# Heavy-chain substitutions in an antibody against a DUF2132 protein

The starting design is an antibody Fv that meets its target, a DUF2132 domain-containing protein, through its three heavy-chain loops. They cover a mostly helical surface, while the light chain makes no steady contact.

Target sequence: MSMTSKDPLHGITLEKLLIELVDHYGWDGLAKRIDIRCFKSDPSIKSSLSFLRKTPWAREKVEALFIQMRQG

Starting design: VH: QVQLVQSGPEVKKPGASVKVSCKASGYSLLEHRSSWVRQAPGQGLEWLGWINAFRGRTNYAQKFQGRVTMTTDTSTSTASMELRSLRSDDTAVYYCARIVDRTSPDDPFIQVLYLDPWGQGTLVTVSS VL: DIQMTQSPVSLSASVGDRVTITCRASQSISKYLNWYQQKPGRAPKLLIYYASNLHTGGPSRFSGRGSETEFSLTISSLQPEDFATYYCQQLNGNSSTFGQGTKLEIK

Backbone model:
């Protein structure tokens, strides 16, 4: 991920980003917003990070949702 | 509850530009990319491209590269498409549609995409 | 570009008939194929995604199958509301192409 000082994701690890999303939306809320299996079936931070690190399209959706959360 | 409402019909002369807007409700434009599709009278569907409000990425169909610009304004939940240097054969109904991304039933790493819902369409007529 | 060729271009059928519409891709598209239904004067509606998955709330009489280059949409028992134009679409992460459409008319 290319990060600059003006990038809203600057300095935020994927793990921290995901923890904040889960705290805000819950696993059920995340699954309703991003339709991927790791948020629906036995979800955990560990399994979700493993999936997102391997799956650029899903990671992008998670990052976009995080930006949406921070803007509201 | 998810819906897309498009701007009204347009009449333009050859050489002009047109901008069609599409207001999304029930979701954020950051959650889903927006696609544009057109349909000339009595003809089939033709894909124009998509825009991702996340970092403003676009992908335009080769036929329209250089003539089309897609933008989003997340504060007003509006996606827009501008088509320049209009010709009579650009007369069509222009649709916006939400791109839905989801996991494939076969493989959790495979991205499945489809268009749902579609806006009601905007008739653009180009005539001299 | 990937070309999508539908056949037939049009057909007439009676209520209760079994109808099959085909879609051929110019190169392999795996299962990245969707079907849309469009009635006159209205926007298209998603019917089938990823070759064979019925969209939520869609009638069970519709089914899709195929992979790679050959795909079909089948209506097991045609109803009056099924007279419409049907489009296949390949859509991957980057680009999309529609078939030319199949108009299904009442006989």
């Amino acid at each position: 991920m290319s990060m600059t000082s003006k990038d809203p994701l600057h300095g935020i690890t994927l793990e921290k980003l995901l923890i904040e999303l889960v705290d805000h939306y819950g696993w059920d809320g995340l699954a309703k917003r991003i339709d991927i299996r790791c948020f629906k079936s036995d979800p955990s931070i560990k399994s979700s990070l493993s999936f997102l690190r391997k799956t650029p399209w899903a990671r992008e959706k998670v990052e976009a949702l995080f930006i949406q959360m921070r803007q509201g | 509850q998810v819906q897309l409402v498009q701007s009204g019909p347009e009449v333009k002369k050859p050489g002009a530009s047109v901008k069609v807007s599409c207001k999304a409700s029930g979701y954020s434009l950051l959650e889903h990319r927006s696609s544009w599709v057109r349909q000339a009278p009595g003809q089939g569907l033709e894909w124009l491209g998509w825009i991702n409000a996340f970092r403003g990425r676009t992908n335009y169909a080769q036929k329209f590269q250089g003539r089309v610009t897609m933008t989003t304004d997340t504060s007003t939940s509006t996606a827009s498409m501008e088509l320049r240097s209009l010709r009579s054969d650009d007369t069509a109904v222009y649709y916006c549609a939400r791109i839905v991304d989801r996991t494939s039933p076969d493989d959790p790493f495979i991205q499945v995409l489809y268009l749902d819902p579609w806006g009601q369409g905007t008739l653009v007529t180009v005539s001299s | 570009d990937i070309q999508m060729t539908q056949s037939p271009v049009s057909l007439s059928a009676s209520v209760g008939d079994r109808v099959t519409i085909t879609c051929r891709a110019s190169q392999s598209i795996s299962k990245y194929l969707n079907w849309y239904q469009q009635k006159p004067g209205r926007a298209p509606k998603l019917l089938i995604y990823y070759a064979s998955n019925l969209h939520t709330g869609g009638p069970s009489r519709f089914s899709g199958r195929g992979s790679e280059t050959e795909f079909s949409l089948t209506i097991s028992s045609l109803q009056p509301e099924d007279f419409a134009t049907y489009y296949c679409q390949q859509l991957n992460g980057n680009s999309s192409t529609f078939g030319q459409g199949t108009k299904l008319e009442i006989k």

Residues are numbered sequentially along each chain. Heavy CDR-H1 lies against target Lys61 and Gln68, CDR-H2 against the helical stretch from Glu60 to Ile67, and CDR-H3 reaches from Asp35 across to Trp57. All structures here are computed, so read every binding effect as a prediction, not a measurement.

## Step 1: Proline in place of heavy Ser28

Heavy Ser28 rests against target Gln68 and hydrogen-bonds to it. Does a variant with proline here bind less well than the starting design?

No, it is predicted to bind about as well, and serine stays. Proline keeps the contact without the hydrogen bond, while heavy Leu30 reaches target Ala64. The bond seems dispensable, or the added contact offsets it.

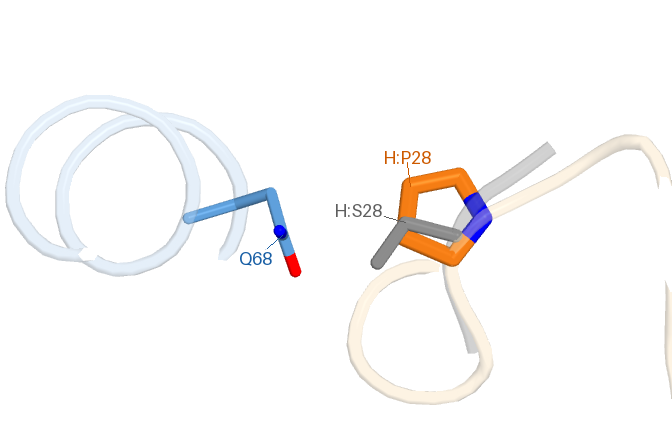
Proline (orange) in place of heavy Ser28 (gray), beside target Gln68 (blue). In every panel, a dashed line is a polar contact in that particular model; the text follows the consensus of the predictions, so the two can differ.

## Step 2: Leucine in place of heavy Ile110

Heavy Ile110, in CDR-H3, only grazes target Trp57. What is the net effect of substituting leucine?

A net gain in predicted binding, and leucine is carried forward. It too only grazes Trp57. Elsewhere, heavy Thr103 gains a hydrogen bond to the backbone of target Asp35, and heavy Asp101 loses contact with Trp57. These shifts do not clearly explain the gain.

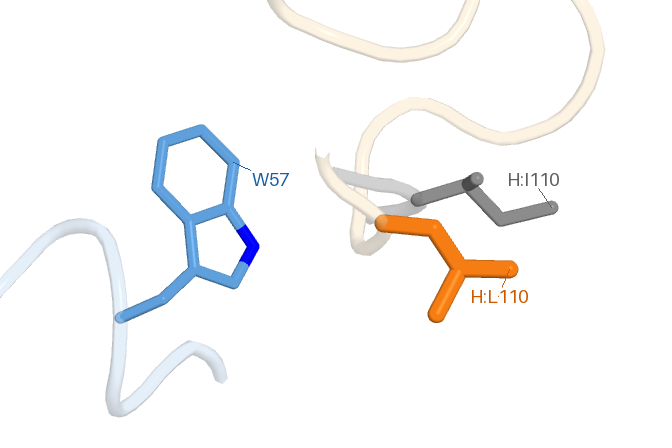
Leucine in place of heavy Ile110, near target Trp57.

## Step 3: Aspartate in place of heavy Thr103

Heavy Thr103, in CDR-H3, hydrogen-bonds to the backbone of target Asp35. Would aspartate make the binder better?

Probably, yes: the predicted gain is large, and this becomes the best design so far. Aspartate forms a salt bridge with target Arg37, hydrogen-bonds to its backbone, and fits against Ile36, Arg37 and Trp57. Its own backbone bonds to that of Asp35, and heavy Glu31 gains a hydrogen bond to target Gln68. A short carboxylate likely suits a site offering both a positive charge and a backbone donor.

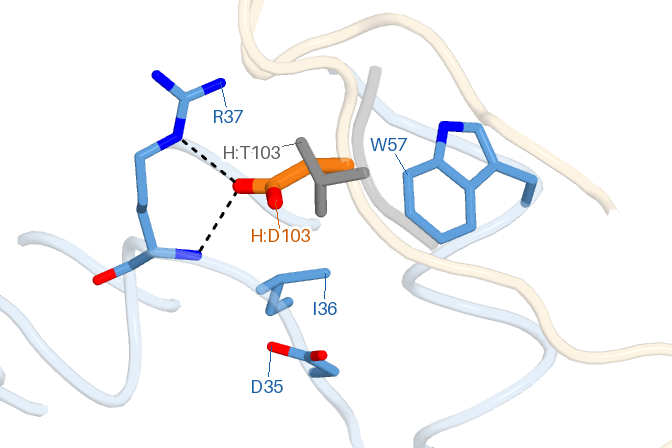
Aspartate in place of heavy Thr103, with target Asp35, Ile36, Arg37 and Trp57.

## Step 4: Leucine in place of heavy Phe109

Heavy Phe109 lies against target Phe51 and Lys54, and its backbone hydrogen-bonds to Trp57. Does leucine improve or worsen binding?

It worsens predicted binding, so phenylalanine stays. Leucine keeps the Phe51 and Trp57 contacts but misses Lys54, and heavy Asp103 loses its backbone bond to target Asp35. The broad ring probably covers this patch better.

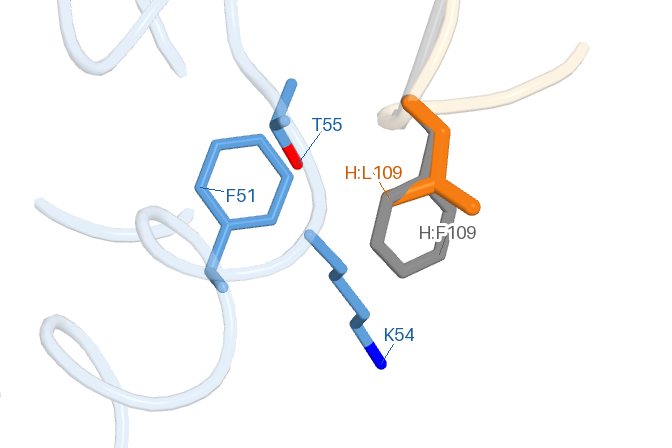
Leucine in place of heavy Phe109, with target Phe51, Lys54 and Thr55.

## Step 5: Proline in place of heavy Gln111

Consider proline for heavy Gln111, a CDR-H3 residue that leans on target Trp57. Does it raise, lower or preserve binding?

It lowers predicted binding sharply and is dropped. The variant has no reliably modelled placement on the target, so contacts cannot explain the loss. Proline restricts the backbone, which this particular design may accommodate poorly.

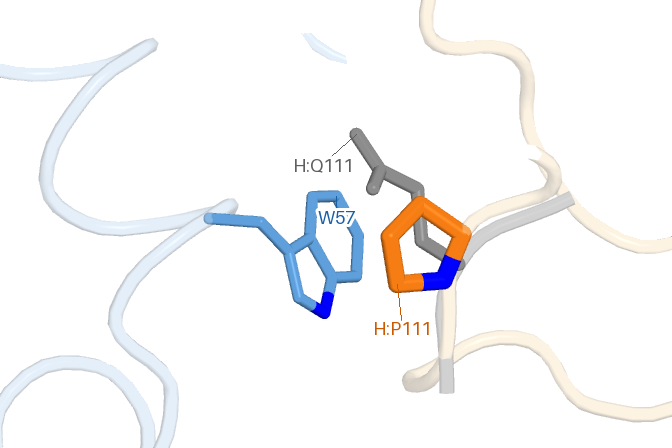
Proline in place of heavy Gln111, with target Trp57.

## Step 6: Valine in place of heavy Glu31

Heavy Glu31, in CDR-H1, touches and hydrogen-bonds to target Gln68, while its backbone bonds to Lys61. Does binding get worse or better with valine?

Better, by prediction, and valine joins the best design so far. It keeps the backbone bond and trades Gln68 for target Ala64 and Leu65, nonpolar neighbours that likely suit it. Heavy His32 now bonds to the backbone of target Arg33, and heavy Asp101 regains Trp57, though heavy Asp103 loses its backbone bond to target Asp35.

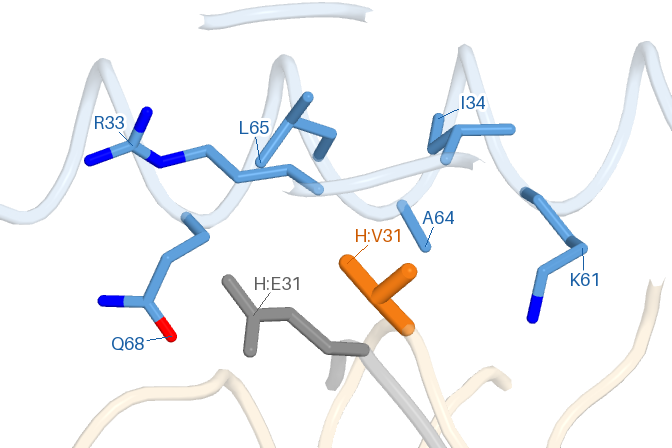
Valine in place of heavy Glu31, among target Arg33, Lys61, Ala64, Leu65 and Gln68.

## Step 7: Proline in place of heavy Gln111, alongside Val31

With heavy Val31 present, heavy Gln111 still leans on target Trp57. Does the proline variant bind less well than the best design so far?

No, it is predicted to bind about as well, and glutamine stays. Proline keeps the Trp57 contact. Contacts do not explain the contrast with step 5; the surrounding sequence may matter, or the prediction may be unsteady here.

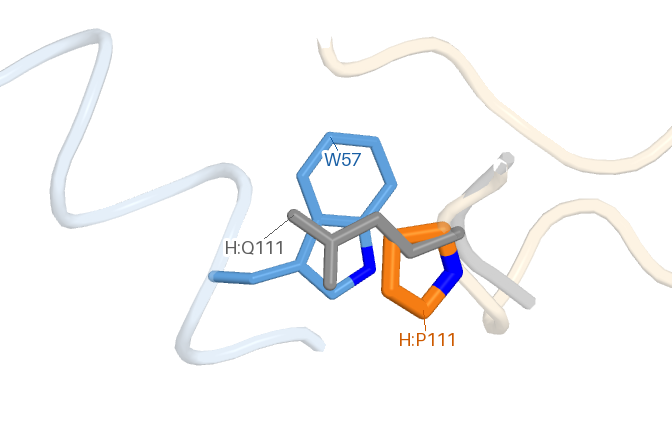
Proline in place of heavy Gln111, beside target Trp57.

## Step 8: Phenylalanine in place of heavy Leu29

Heavy Leu29, in CDR-H1, has no consistent contact with the target. What is the net effect of phenylalanine here?

No net effect is predicted, and leucine stays. The backbones of heavy Phe29 and Leu30 bond to target Gln68, but heavy Ser28 lets go of it, and heavy His32 loses target Arg33. Gains and losses appear to cancel.

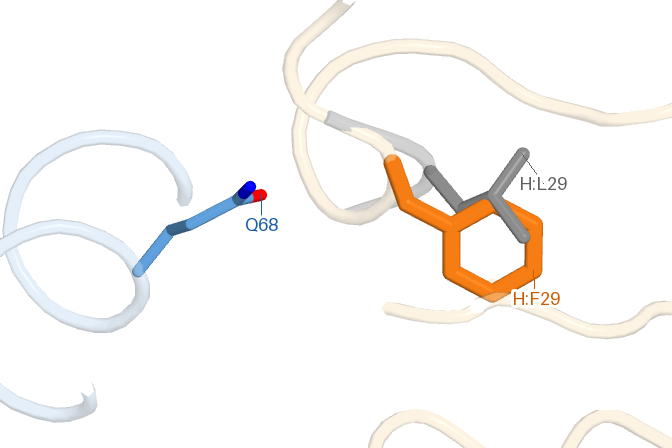
Phenylalanine in place of heavy Leu29, near target Gln68.

## Step 9: Methionine in place of heavy Asp101

Heavy Asp101, in CDR-H3, sits against target Trp57 and Lys61 and forms a salt bridge with the lysine. Would methionine make the binder better?

Probably not; predicted binding is far worse, so aspartate stays. No dependable bound arrangement emerges. A nonpolar side chain may leave the charge of Lys61 without a polar partner.

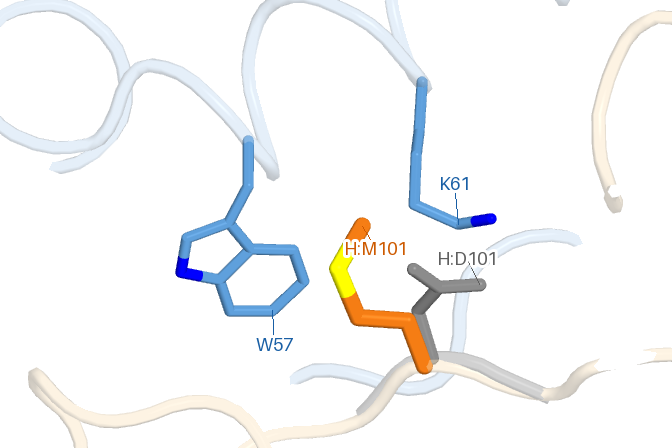
Methionine in place of heavy Asp101, laid onto the earlier design's pose with target Trp57 and Lys61.

## Step 10: Glutamine in place of heavy Asp101

Glutamine puts a neutral amide where heavy Asp101 meets target Trp57 and Lys61. Does it improve or worsen binding?

Neither; the prediction looks neutral, and aspartate stays. Glutamine touches Lys61 but gives up the salt bridge and Trp57. This suggests that polarity matters more here than charge.

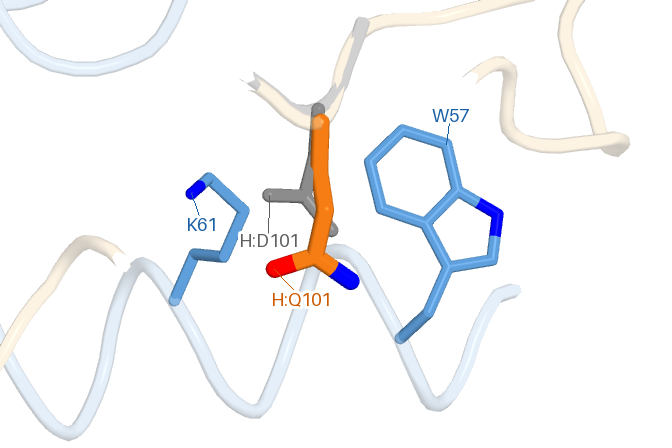
Glutamine in place of heavy Asp101, with target Trp57 and Lys61.

## Step 11: Leucine in place of heavy Asp101

Consider leucine, similar in shape to heavy Asp101, beside the same target Trp57 and Lys61. Does it raise, lower or preserve binding?

It lowers predicted binding greatly and is dropped. Its placement on the target is uncertain. With methionine also failing and glutamine tolerated, lost polarity is the likeliest cause.

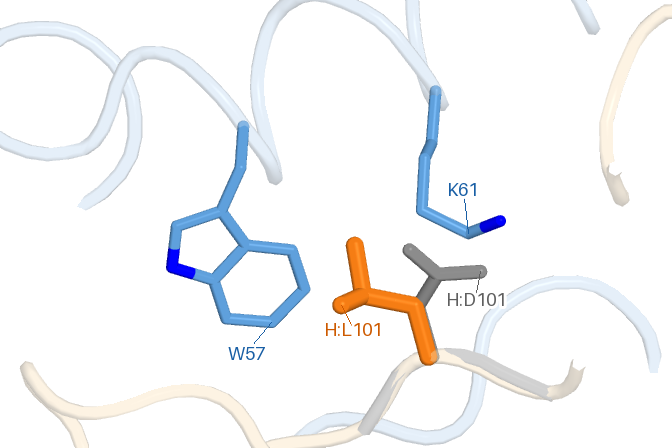
Leucine in place of heavy Asp101, laid onto the earlier design's pose with target Trp57 and Lys61.

## Step 12: Histidine in place of heavy Pro108

Heavy Pro108, in CDR-H3, rests on target Arg37. Does binding get worse or better with histidine?

Most likely neither, according to the prediction, so proline stays. Histidine keeps Arg37 and also reaches target Phe51, but that extra contact apparently adds little.

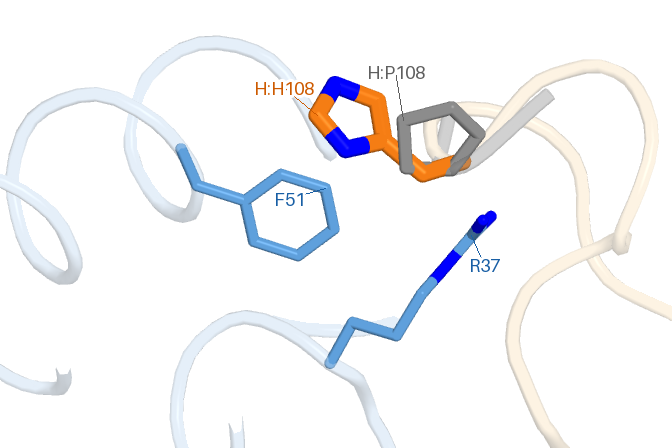
Histidine in place of heavy Pro108, with target Arg37 and Phe51.

## Step 13: Valine in place of heavy Phe54

Heavy Phe54, in CDR-H2, spreads across target Glu60, Glu63, Ala64 and Ile67. Does the valine variant bind less well than the best design so far?

Yes, it is predicted to bind less well, and phenylalanine stays. Valine reaches only Ala64. Heavy Val31 also loses Ala64, heavy His32 its bond to target Arg33, and heavy Arg102 its close fit against target Asp35. Valine seems too small to span this helix face.

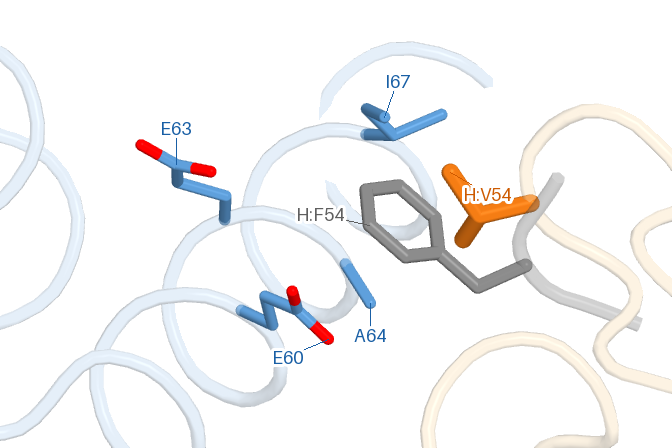
Valine in place of heavy Phe54, with target Glu60, Glu63, Ala64 and Ile67.

## Step 14: Serine in place of heavy Arg102

Heavy Arg102 lies against target Asp35 in a salt bridge, but also near the positive target Lys40. What is the net effect of serine?

Predicted binding is about unchanged, and arginine stays. Serine hydrogen-bonds to both the side chain and backbone of Asp35. Those bonds, with relief from repulsion, may repay the lost salt bridge.

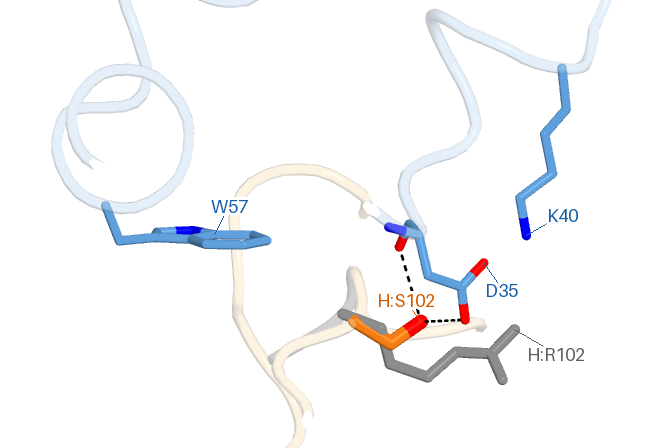
Serine in place of heavy Arg102, with target Asp35, Lys40 and Trp57.

## Step 15: Valine in place of heavy Asp103

Heavy Asp103 touches target Ile36 and Trp57 and holds Arg37 by both charge and backbone. Would valine make the binder better?

Probably not; predicted binding is far worse, so aspartate stays. Valine retains only Trp57. Heavy Ser104 and Pro108 also lose target Arg37, and heavy His32 loses target Arg33. The carboxylate likely anchors the surrounding loop to Arg37.

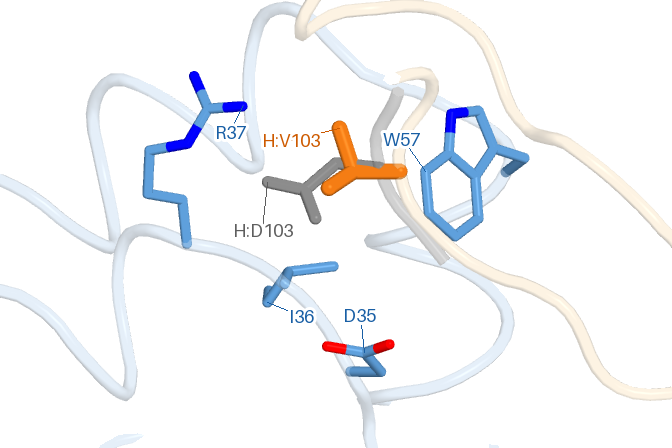
Valine in place of heavy Asp103, with target Asp35, Ile36, Arg37 and Trp57.

## Step 16: Isoleucine in place of heavy Leu110

Heavy Leu110 just brushes target Trp57. Does restoring isoleucine improve or worsen binding?

Neither is predicted, and leucine stays. Isoleucine brushes Trp57 just as lightly. The gain in step 2 may therefore depend on the surrounding sequence or reflect uncertainty in the prediction.

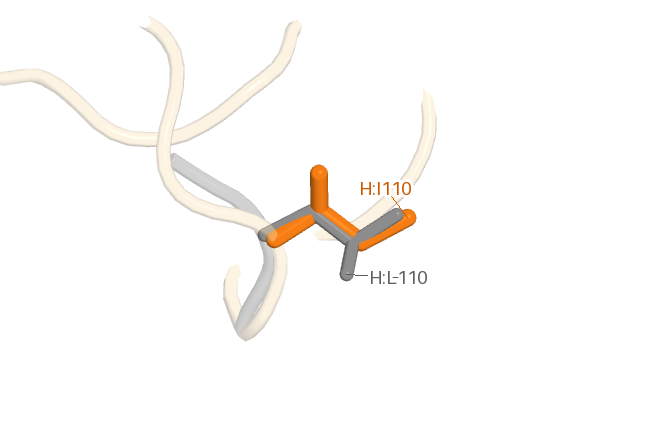
Isoleucine in place of heavy Leu110, with no target residue close enough to draw.

## What this target wants from a binder

The best design overall is: VH: QVQLVQSGPEVKKPGASVKVSCKASGYSLLVHRSSWVRQAPGQGLEWLGWINAFRGRTNYAQKFQGRVTMTTDTSTSTASMELRSLRSDDTAVYYCARIVDRDSPDDPFLQVLYLDPWGQGTLVTVSS VL: DIQMTQSPVSLSASVGDRVTITCRASQSISKYLNWYQQKPGRAPKLLIYYASNLHTGGPSRFSGRGSETEFSLTISSLQPEDFATYYCQQLNGNSSTFGQGTKLEIK

It carries heavy Val31, Asp103 and Leu110, and is predicted to bind far better than the start, with a confidently modelled interface.

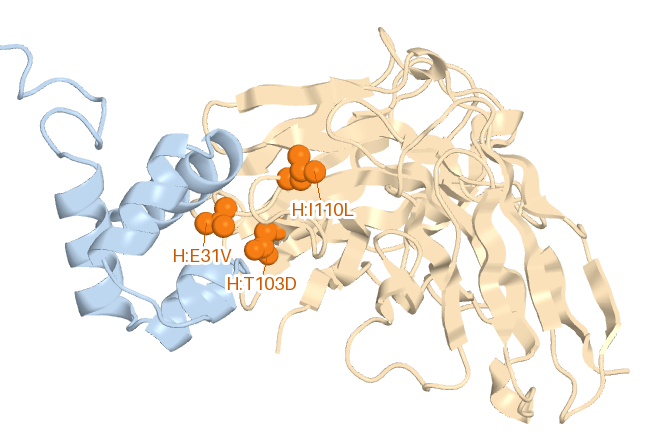
The final complex, with the target pale blue, the binder pale orange and the substituted side chains as orange spheres.

The predictions most strongly favor aspartate at heavy 103, paired with target Arg37. They also favor a polar residue at heavy 101 beside target Lys61, and a small nonpolar one at heavy 31 against target Ala64 and Leu65. Aromatic rings are preferred at heavy 54, across the target helix, and at heavy 109, against target Phe51 and Lys54.

Heavy 28, 29, 102 and 108 each tolerate the one alternative tried, and leucine's advantage at heavy 110 is inconsistent. The predictions argue against nonpolar side chains at heavy 101 or 103 and smaller aliphatic ones at heavy 54 or 109. Proline at heavy 111 is a risk, neutral in one setting and very costly in another.